# Side-chain swaps in an antibody against a glycerol operon regulatory protein

The antibody Fv covered a mostly helical surface of the glycerol operon regulatory protein from Micrococcaceae. This surface included a short loop bearing an acidic residue and a helix that began with small side chains and continued into basic ones. All structures and outcomes described here were computed, and none was measured.

Target sequence: MTEPRRSSVQSVERALALIEVVASRGGAATLSELSSVTDLPAATVHRLLRTLITSGYLVQMQDRRYGLSDKLVPIGDAAARRNRL

Starting design: VH: EVQLVESGGGLVQPGGSLRLSCVASGLTFDGYVMSWVRQAPGKGLEWVSAIIDDGDVIYYSDSVKGRFTISRDSSMNTLYLQMDSLRVEDTAVYFCARDGDDDGGDDGDGGDAFAYWGQGTLVTVSS VL: QSVVTQPPSVSAAPGQKVTISCSGGSFSNPNRDVSWYQQLPGTAPKLLIYDDNKRPSGIPDRFSGSKSGTSATLDITGLQTGDEADYYCGTAKGTTLDWVFGGGTKLTVL

Computed backbone of the complex, before any changes:
Amino acid sequence: MTEPRRSSVQSVERALALIEVVASRGGAATLSELSSVTDLPAATVHRLLRTLITSGYLVQMQDRRYGLSDKLVPIGDAAARRNRL
Amino acid sequence: EVQLVESGGGLVQPGGSLRLSCVASGLTFDGYVMSWVRQAPGKGLEWVSAIIDDGDVIYYSDSVKGRFTISRDSSMNTLYLQMDSLRVEDTAVYFCARDGDDDGGDDGDGGDAFAYWGQGTLVTVSS
Amino acid sequence: QSVVTQPPSVSAAPGQKVTISCSGGSFSNPNRDVSWYQQLPGTAPKLLIYDDNKRPSGIPDRFSGSKSGTSATLDITGLQTGDEADYYCGTAKGTTLDWVFGGGTKLTVL
């Protein structure tokens, strides 16, 4: 495979990667940390984070870090239930 | 109609100060990157500074760091550039610019690029 | 590298195609997108191309962009006298808000 798949939507892949990075950092991260780890420009990350907040998957905390939303708990529980069956 | 309108340019002596303003109509600064980009007479474009939100993230080019201060007033839809300790090499037209919308393909327009520009305001630093 | 290089000038006749090049070490990074701007004499820049090859609303399809390796290009087909302008490429400089522009290319339509 020498080229990326043309059916993938890059912004979706990037948004999911941001959720995973926040999770891997104990559930919260700054804009700067997210940009650095993903190697994305800060403007790109900021636009994605605003969508993730509007969609309810992330929250902006009082200290301005980005945290995982409680919305993810029932999603993870449903996934775990399927794997036990 | 979408507009960015800069003001506050003028003639100033080296070491002096000016404050530039950029007022938006027909578009919002909330949730976007706002930037100042300058162009010296007969020269190319040079990025100066950018800000996200109410100052959560601010960056300056090395050429202006410590002398210029970017800020915004979200309630007035206005971006500012306070320029102190001005030098002759700061002589330029100063443009206000905003980035675009999402690159998801639908009504996205401009992505991270400078999608909207003002007309510019001239700053001349001369003895 | 943060250096972005363009030829200082290009020229072509009306109706022809012109290619304006832009090179930068960071262009090989898939997370660094190239944008192109047109600046007509005495006016503000205007976005022509973003994300390497996308046109914003209102830009005709005779303008097209591409990026490969460390090189990006702007193609203008069906050249018109009104296309005579300065053209700039630009890209983000790393993972901050910093930005870098090429030095600009003056297009003369003869």

Heavy- and light-chain positions carry the prefixes H: and L:, and target residues have none. Numbering runs sequentially along each chain rather than following an antibody scheme.

In the starting design, the first lead, the light chain held the Asp39–Pro41 loop and neighboring Ala42. The heavy chain lay against Leu31, Ala43 and His46, and formed salt bridges from H:Asp112 to Arg47 and from H:Asp56 to Arg64.

## Variant 1: L:L97D

Introducing L:L97D was predicted to weaken binding. In CDR-L3, L:Leu97 had packed against Ala42 and Ala43, whereas aspartate found no lasting contact, and the backbone hydrogen bond from L:Thr96 to Ala42 disappeared. Despite gains elsewhere, a carboxylate was probably a poor cover for these methyl groups. The swap was discarded.

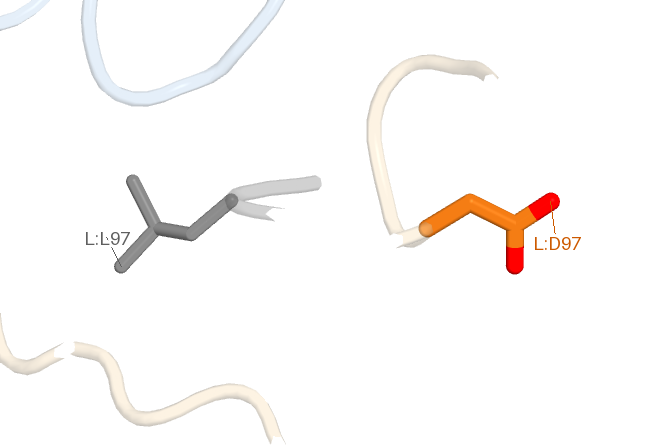
L:L97D, with the old binder overlaid on the new pose, the old side chain gray and the new one orange; no target residue (otherwise blue) is near enough to be drawn. Dashes in these pictures mark polar contacts in a single prediction; the description keeps to bonds found in a majority of the models.

## Variant 2: H:G100S and L:N31Y

Together, H:G100S and L:N31Y appeared to disfavor predicted binding strongly. In CDR-L1, L:Asn31 had hydrogen-bonded to Arg14 and the Asp39 backbone; tyrosine packed there but made neither bond, and the pose shifted. H:Ser100, like the glycine, only grazed Arg47. Losing the compact amide plausibly mattered, although the swaps were not separated. Neither was kept.

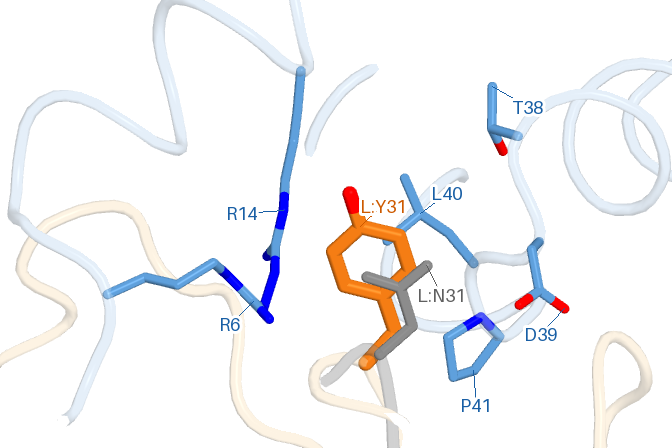
L:N31Y beside Arg14, Asp39 and Leu40.

## Variant 3: H:V57F and L:A92K

With H:V57F and L:A92K, the modelled binder was much looser than the current lead. H:Phe57 still met Leu31 and L:Lys92 still met Pro41, but H:Asp112 left Ala43 and L:Thr96 lost its backbone bond to Ala42. The bulkier side chains may have disturbed the fit nearby. Both were dropped.

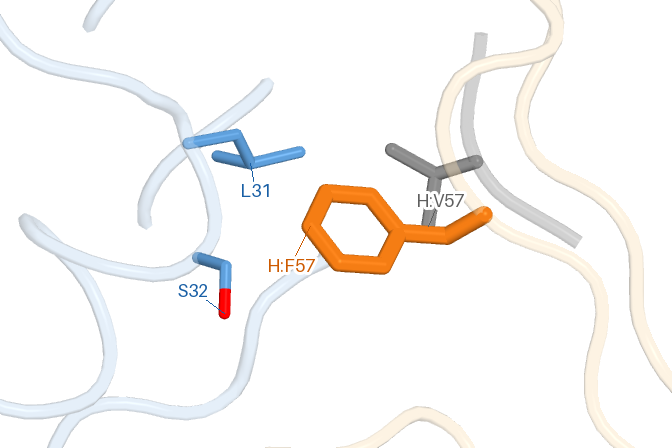
H:V57F beside Leu31 and Ser32.

## Variant 4: L:T95E

When L:T95E was introduced, predicted binding weakened. Glutamate preserved the threonine's backbone bond to Ala42, but gave up packing on Leu40 and brought a negative charge close to Asp39. Repulsion and poorer packing were the likely costs, and threonine stayed.

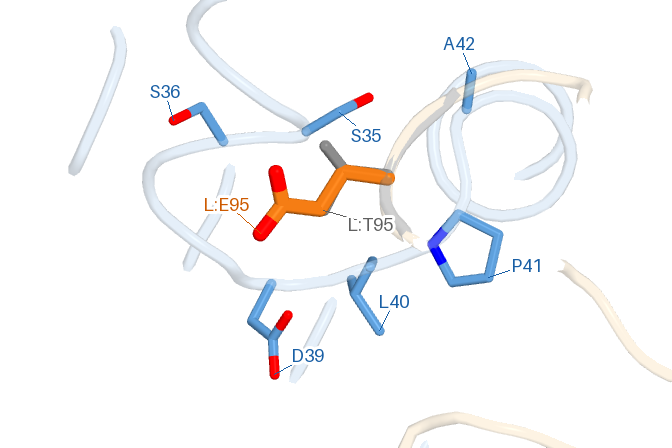
L:T95E among Ser35, Asp39, Leu40 and Ala42.

## Variant 5: H:G31D and H:G55A

Taken together, H:G31D and H:G55A appeared to favor binding in the model. H:Gly31 in CDR-H1 had only brushed His46 and Arg50, while aspartate packed against Arg50, forming a salt bridge and a backbone hydrogen bond. In CDR-H2, H:Ala55 reached Leu31, which glycine had not. Either the charge pairing or the added methyl could have helped. This variant became the current lead.

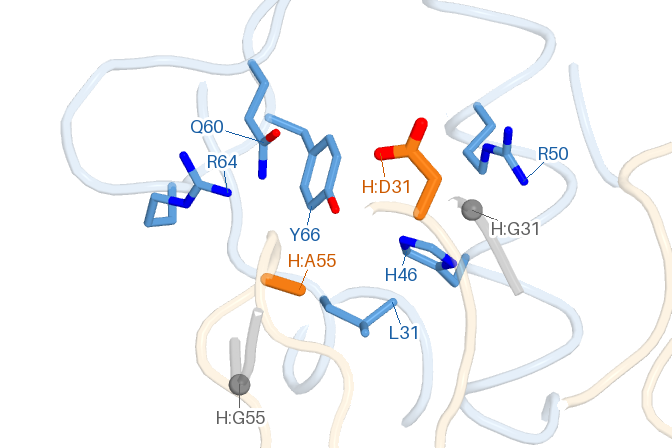
H:G31D and H:G55A with Leu31, His46, Arg50 and Arg64.

## Variant 6: H:Y59M and H:G111R

The binder carrying H:Y59M and H:G111R was predicted to be about as tight as the current lead. H:Met59 lost the tyrosine's faint touch on Ser32. H:Arg111 packed against Arg47, which glycine had only skimmed, but also placed like charges together. Some contacts to Ala43 and Arg14 lapsed, so gains and losses may have cancelled. The lead was unchanged.

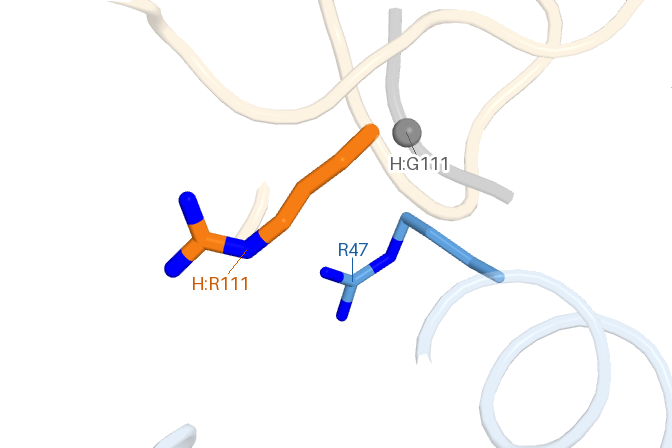
H:G111R beside Arg47.

## Variant 7: H:D99R

Introducing H:D99R improved predicted binding. At this CDR-H3 position, aspartate and arginine alike made only glancing contact with Ala43, so the contacts did not explain the gain. The swap was carried into the new lead.

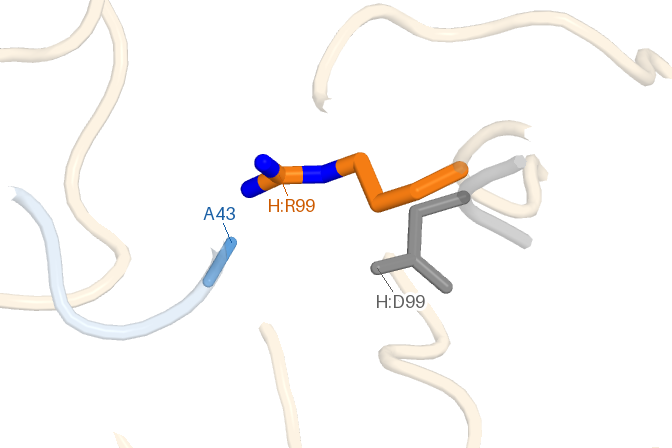
H:D99R near Ala43.

## Variant 8: H:Y32E and L:R32Y

As a pair, H:Y32E and L:R32Y appeared neutral for predicted binding. H:Glu32 replaced a marginal contact with His46 by a salt bridge to Arg50, and H:Arg99 gained hydrogen bonds to His46 and the Ala43 backbone. However, L:Tyr32 traded the arginine's salt bridge and hydrogen bond at Asp39 for packing on Pro41, and H:Asp56 lost its bridge to Arg64. These changes may have offset one another, and the pair was not adopted.

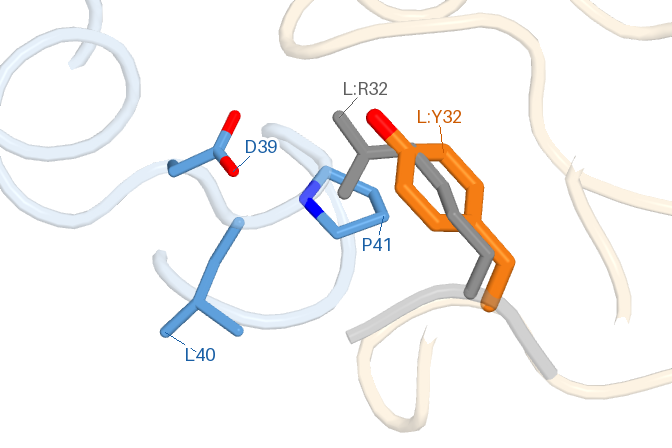
L:R32Y beside Asp39, Leu40 and Pro41.

## Variant 9: H:V57I and L:R32T

With H:V57I and L:R32T, the binder was computed to be far looser than the current lead. Isoleucine packed on Leu31 as valine had, but L:Thr32 made no stable contact. The L:Asn29–Asp39 and L:Asn31–Arg14 hydrogen bonds also went, as did the H:Asp31–Arg50 bridge. Unlike the earlier tyrosine, threonine offered nothing in place of the grip on Asp39, which may explain part of the loss. Both swaps were rejected.

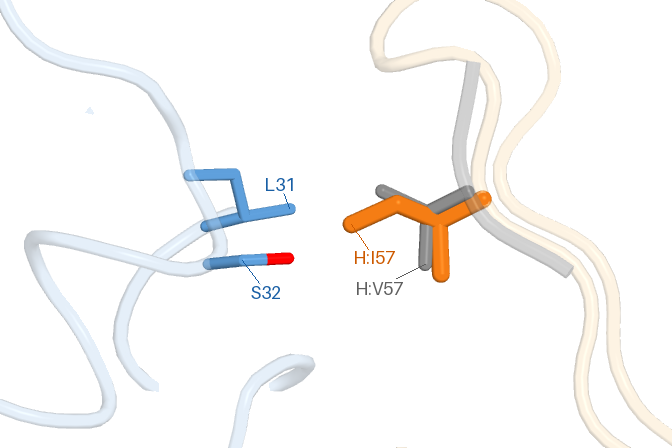
H:V57I beside Leu31 and Ser32.

## Variant 10: L:G94N and L:L97I

When L:G94N and L:L97I were introduced, modelled binding weakened. L:Asn94 remained as marginal to Pro41 as glycine had been. L:Ile97 kept Ala42 but lost Ala43, and packing on Leu31 and Leu40 slipped elsewhere. Leucine's shape may have spanned the alanines better, though the asparagine could also have contributed. The lead stood.

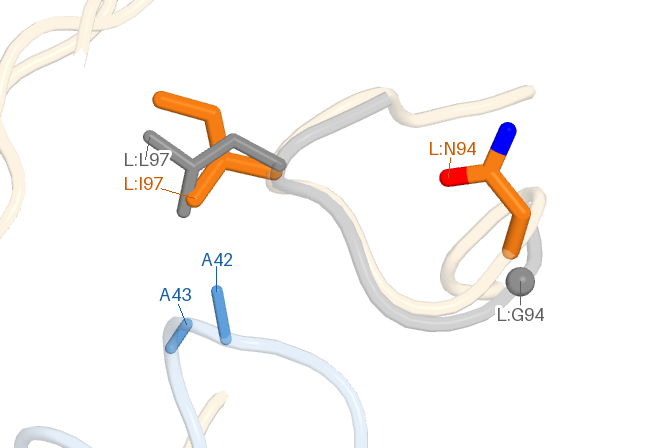
L:L97I and L:G94N with Ala42 and Ala43.

## Variant 11: H:Y32E and H:M34V

In combination, H:Y32E and H:M34V appeared to favor predicted binding. Glutamate again bridged to Arg50, this time with L:Arg32 still in place. H:Asp31 and H:Arg99 gained hydrogen bonds to His46, and H:Arg99 also bonded to the Ala43 backbone, while H:Asp54 left His46 and H:Ala55 left Leu31. Neither methionine nor valine at H:34 held the target. The added acid was a plausible cause, but an indirect effect of valine could not be excluded. This became the current lead.

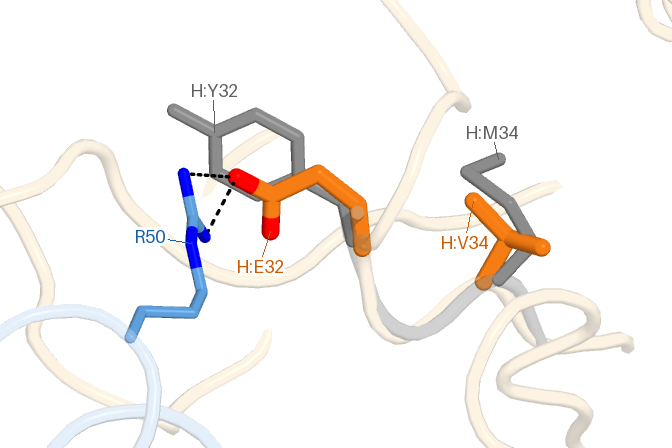
H:Y32E and H:M34V with Arg50.

## Variant 12: H:R99L and H:D112E

The binder bearing H:R99L and H:D112E was predicted to be looser than the current lead. H:Glu112 preserved the aspartate's bonds to Thr44 and Arg47 and added packing. Leucine could not reproduce the arginine's hydrogen bonds to Ala43 and His46, and H:Asp31 lost its bond to His46 and its bridge to Arg50. This suggested damage to the polar network, without isolating either swap. Neither was retained.

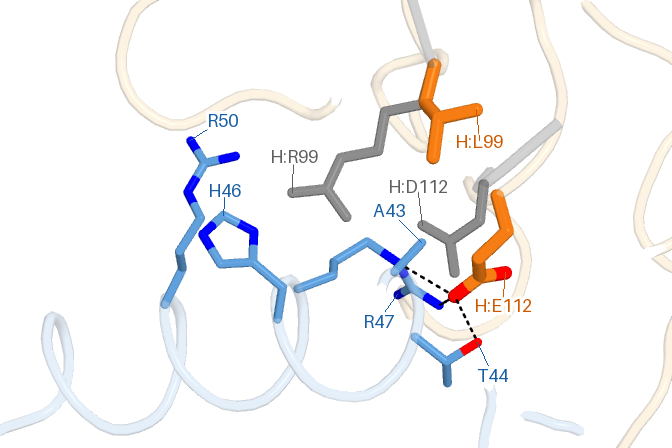
H:D112E and H:R99L with Ala43, Thr44, His46, Arg47 and Arg50.

## Variant 13: H:D101R

Introducing H:D101R left predicted binding about the same. Both residues hydrogen-bonded to Arg47 through their own backbone, which probably explained why reversing the charge mattered so little. Aspartate was kept.

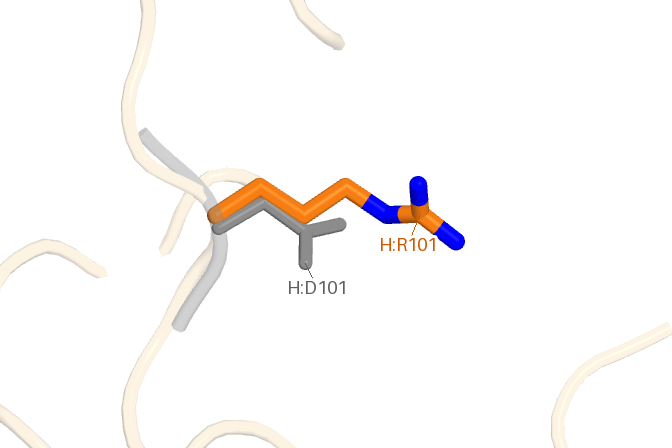
H:D101R, with no target residue close enough to be shown.

## Variant 14: H:D54N and H:R99D

Together, H:D54N and H:R99D appeared to disfavor binding in the model. H:Asn54 kept the backbone bond to Gln60 but lost that to Arg64. H:Asp99 formed a salt bridge with Arg47 while surrendering the arginine's bonds to Ala43 and His46. The result agreed with the earlier preference for arginine, despite the seemingly better charge match, although H:D54N may have shared the cost. The lead remained.

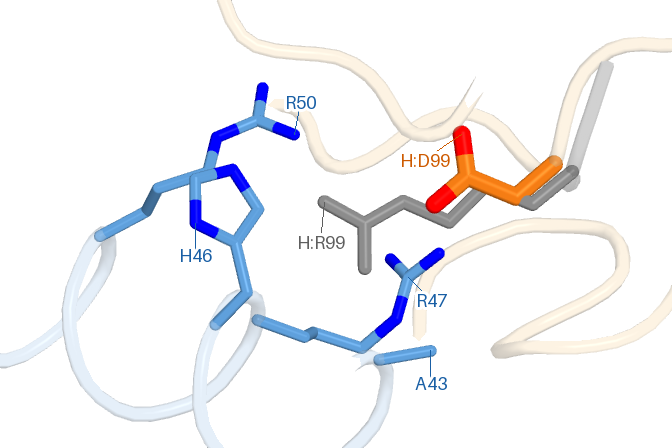
H:R99D among Ala43, His46, Arg47 and Arg50.

## Variant 15: H:R99K and L:L97P

With H:R99K and L:L97P, the modelled binder was much looser than the current lead. Lysine retained the positive charge and packed on Ala43, but lacked the guanidinium-bearing residue's hydrogen bonds. L:Pro97 touched Ala42 and no longer Ala43. Both changes removed contacts from the same helix and may have compounded each other. Both were discarded.

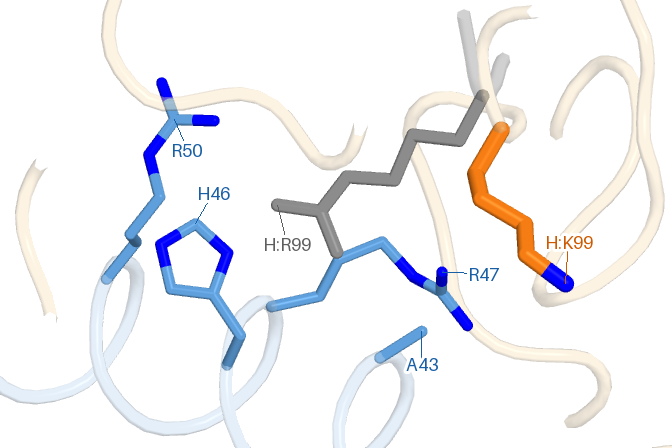
H:R99K among Ala43, His46, Arg47 and Arg50.

## The resulting design

The best design overall was variant 11, carrying H:G31D, H:Y32E, H:M34V, H:G55A and H:D99R. Its interface was modelled with confidence, and it was predicted to bind far better than the starting design.

Final sequence: VH: EVQLVESGGGLVQPGGSLRLSCVASGLTFDDEVVSWVRQAPGKGLEWVSAIIDDADVIYYSDSVKGRFTISRDSSMNTLYLQMDSLRVEDTAVYFCARRGDDDGGDDGDGGDAFAYWGQGTLVTVSS VL: QSVVTQPPSVSAAPGQKVTISCSGGSFSNPNRDVSWYQQLPGTAPKLLIYDDNKRPSGIPDRFSGSKSGTSATLDITGLQTGDEADYYCGTAKGTTLDWVFGGGTKLTVL

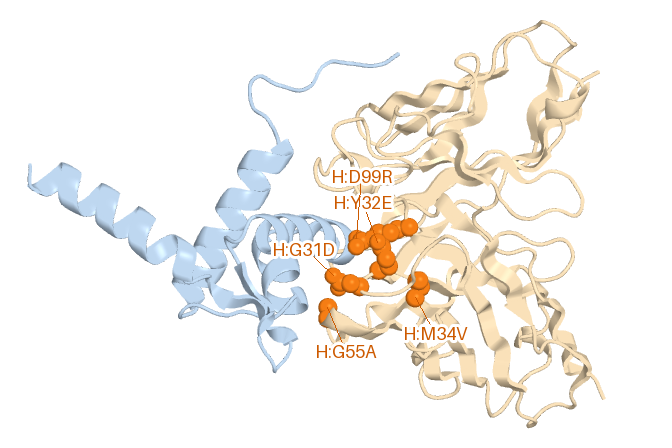
The whole final complex, with the target pale blue, the binder pale orange and side chains that differ from the start as orange spheres.

## What the target wanted from a binder

The predictions favored acidic side chains facing the basic helix: H:Asp31 and H:Glu32 at Arg50, H:Asp112 at Arg47, and H:Asp102 at both. Charge matching was not the whole rule, however. Arginine was preferred at H:99, where it came to hydrogen-bond with His46 and the Ala43 backbone, and H:101 tolerated either charge.

Around the acidic loop, the favored designs kept hydrogen-bond donors at L:Asn29 and L:Asn31, a positive partner for Asp39 at L:Arg32, and a small, neutral L:Thr95. Nonpolar patches were served by modest aliphatic residues, with L:Leu97 across Ala42 and Ala43, L:Ala92 on Pro41 and H:Val57 on Leu31.

The clearest things to avoid, each tested alone, were acids at L:95 and L:97. With less certainty, since they came from paired swaps, the predictions also argued against bulkier residues at L:31, L:92 and H:57, threonine at L:32, and any replacement tried for L:Leu97 or H:Arg99.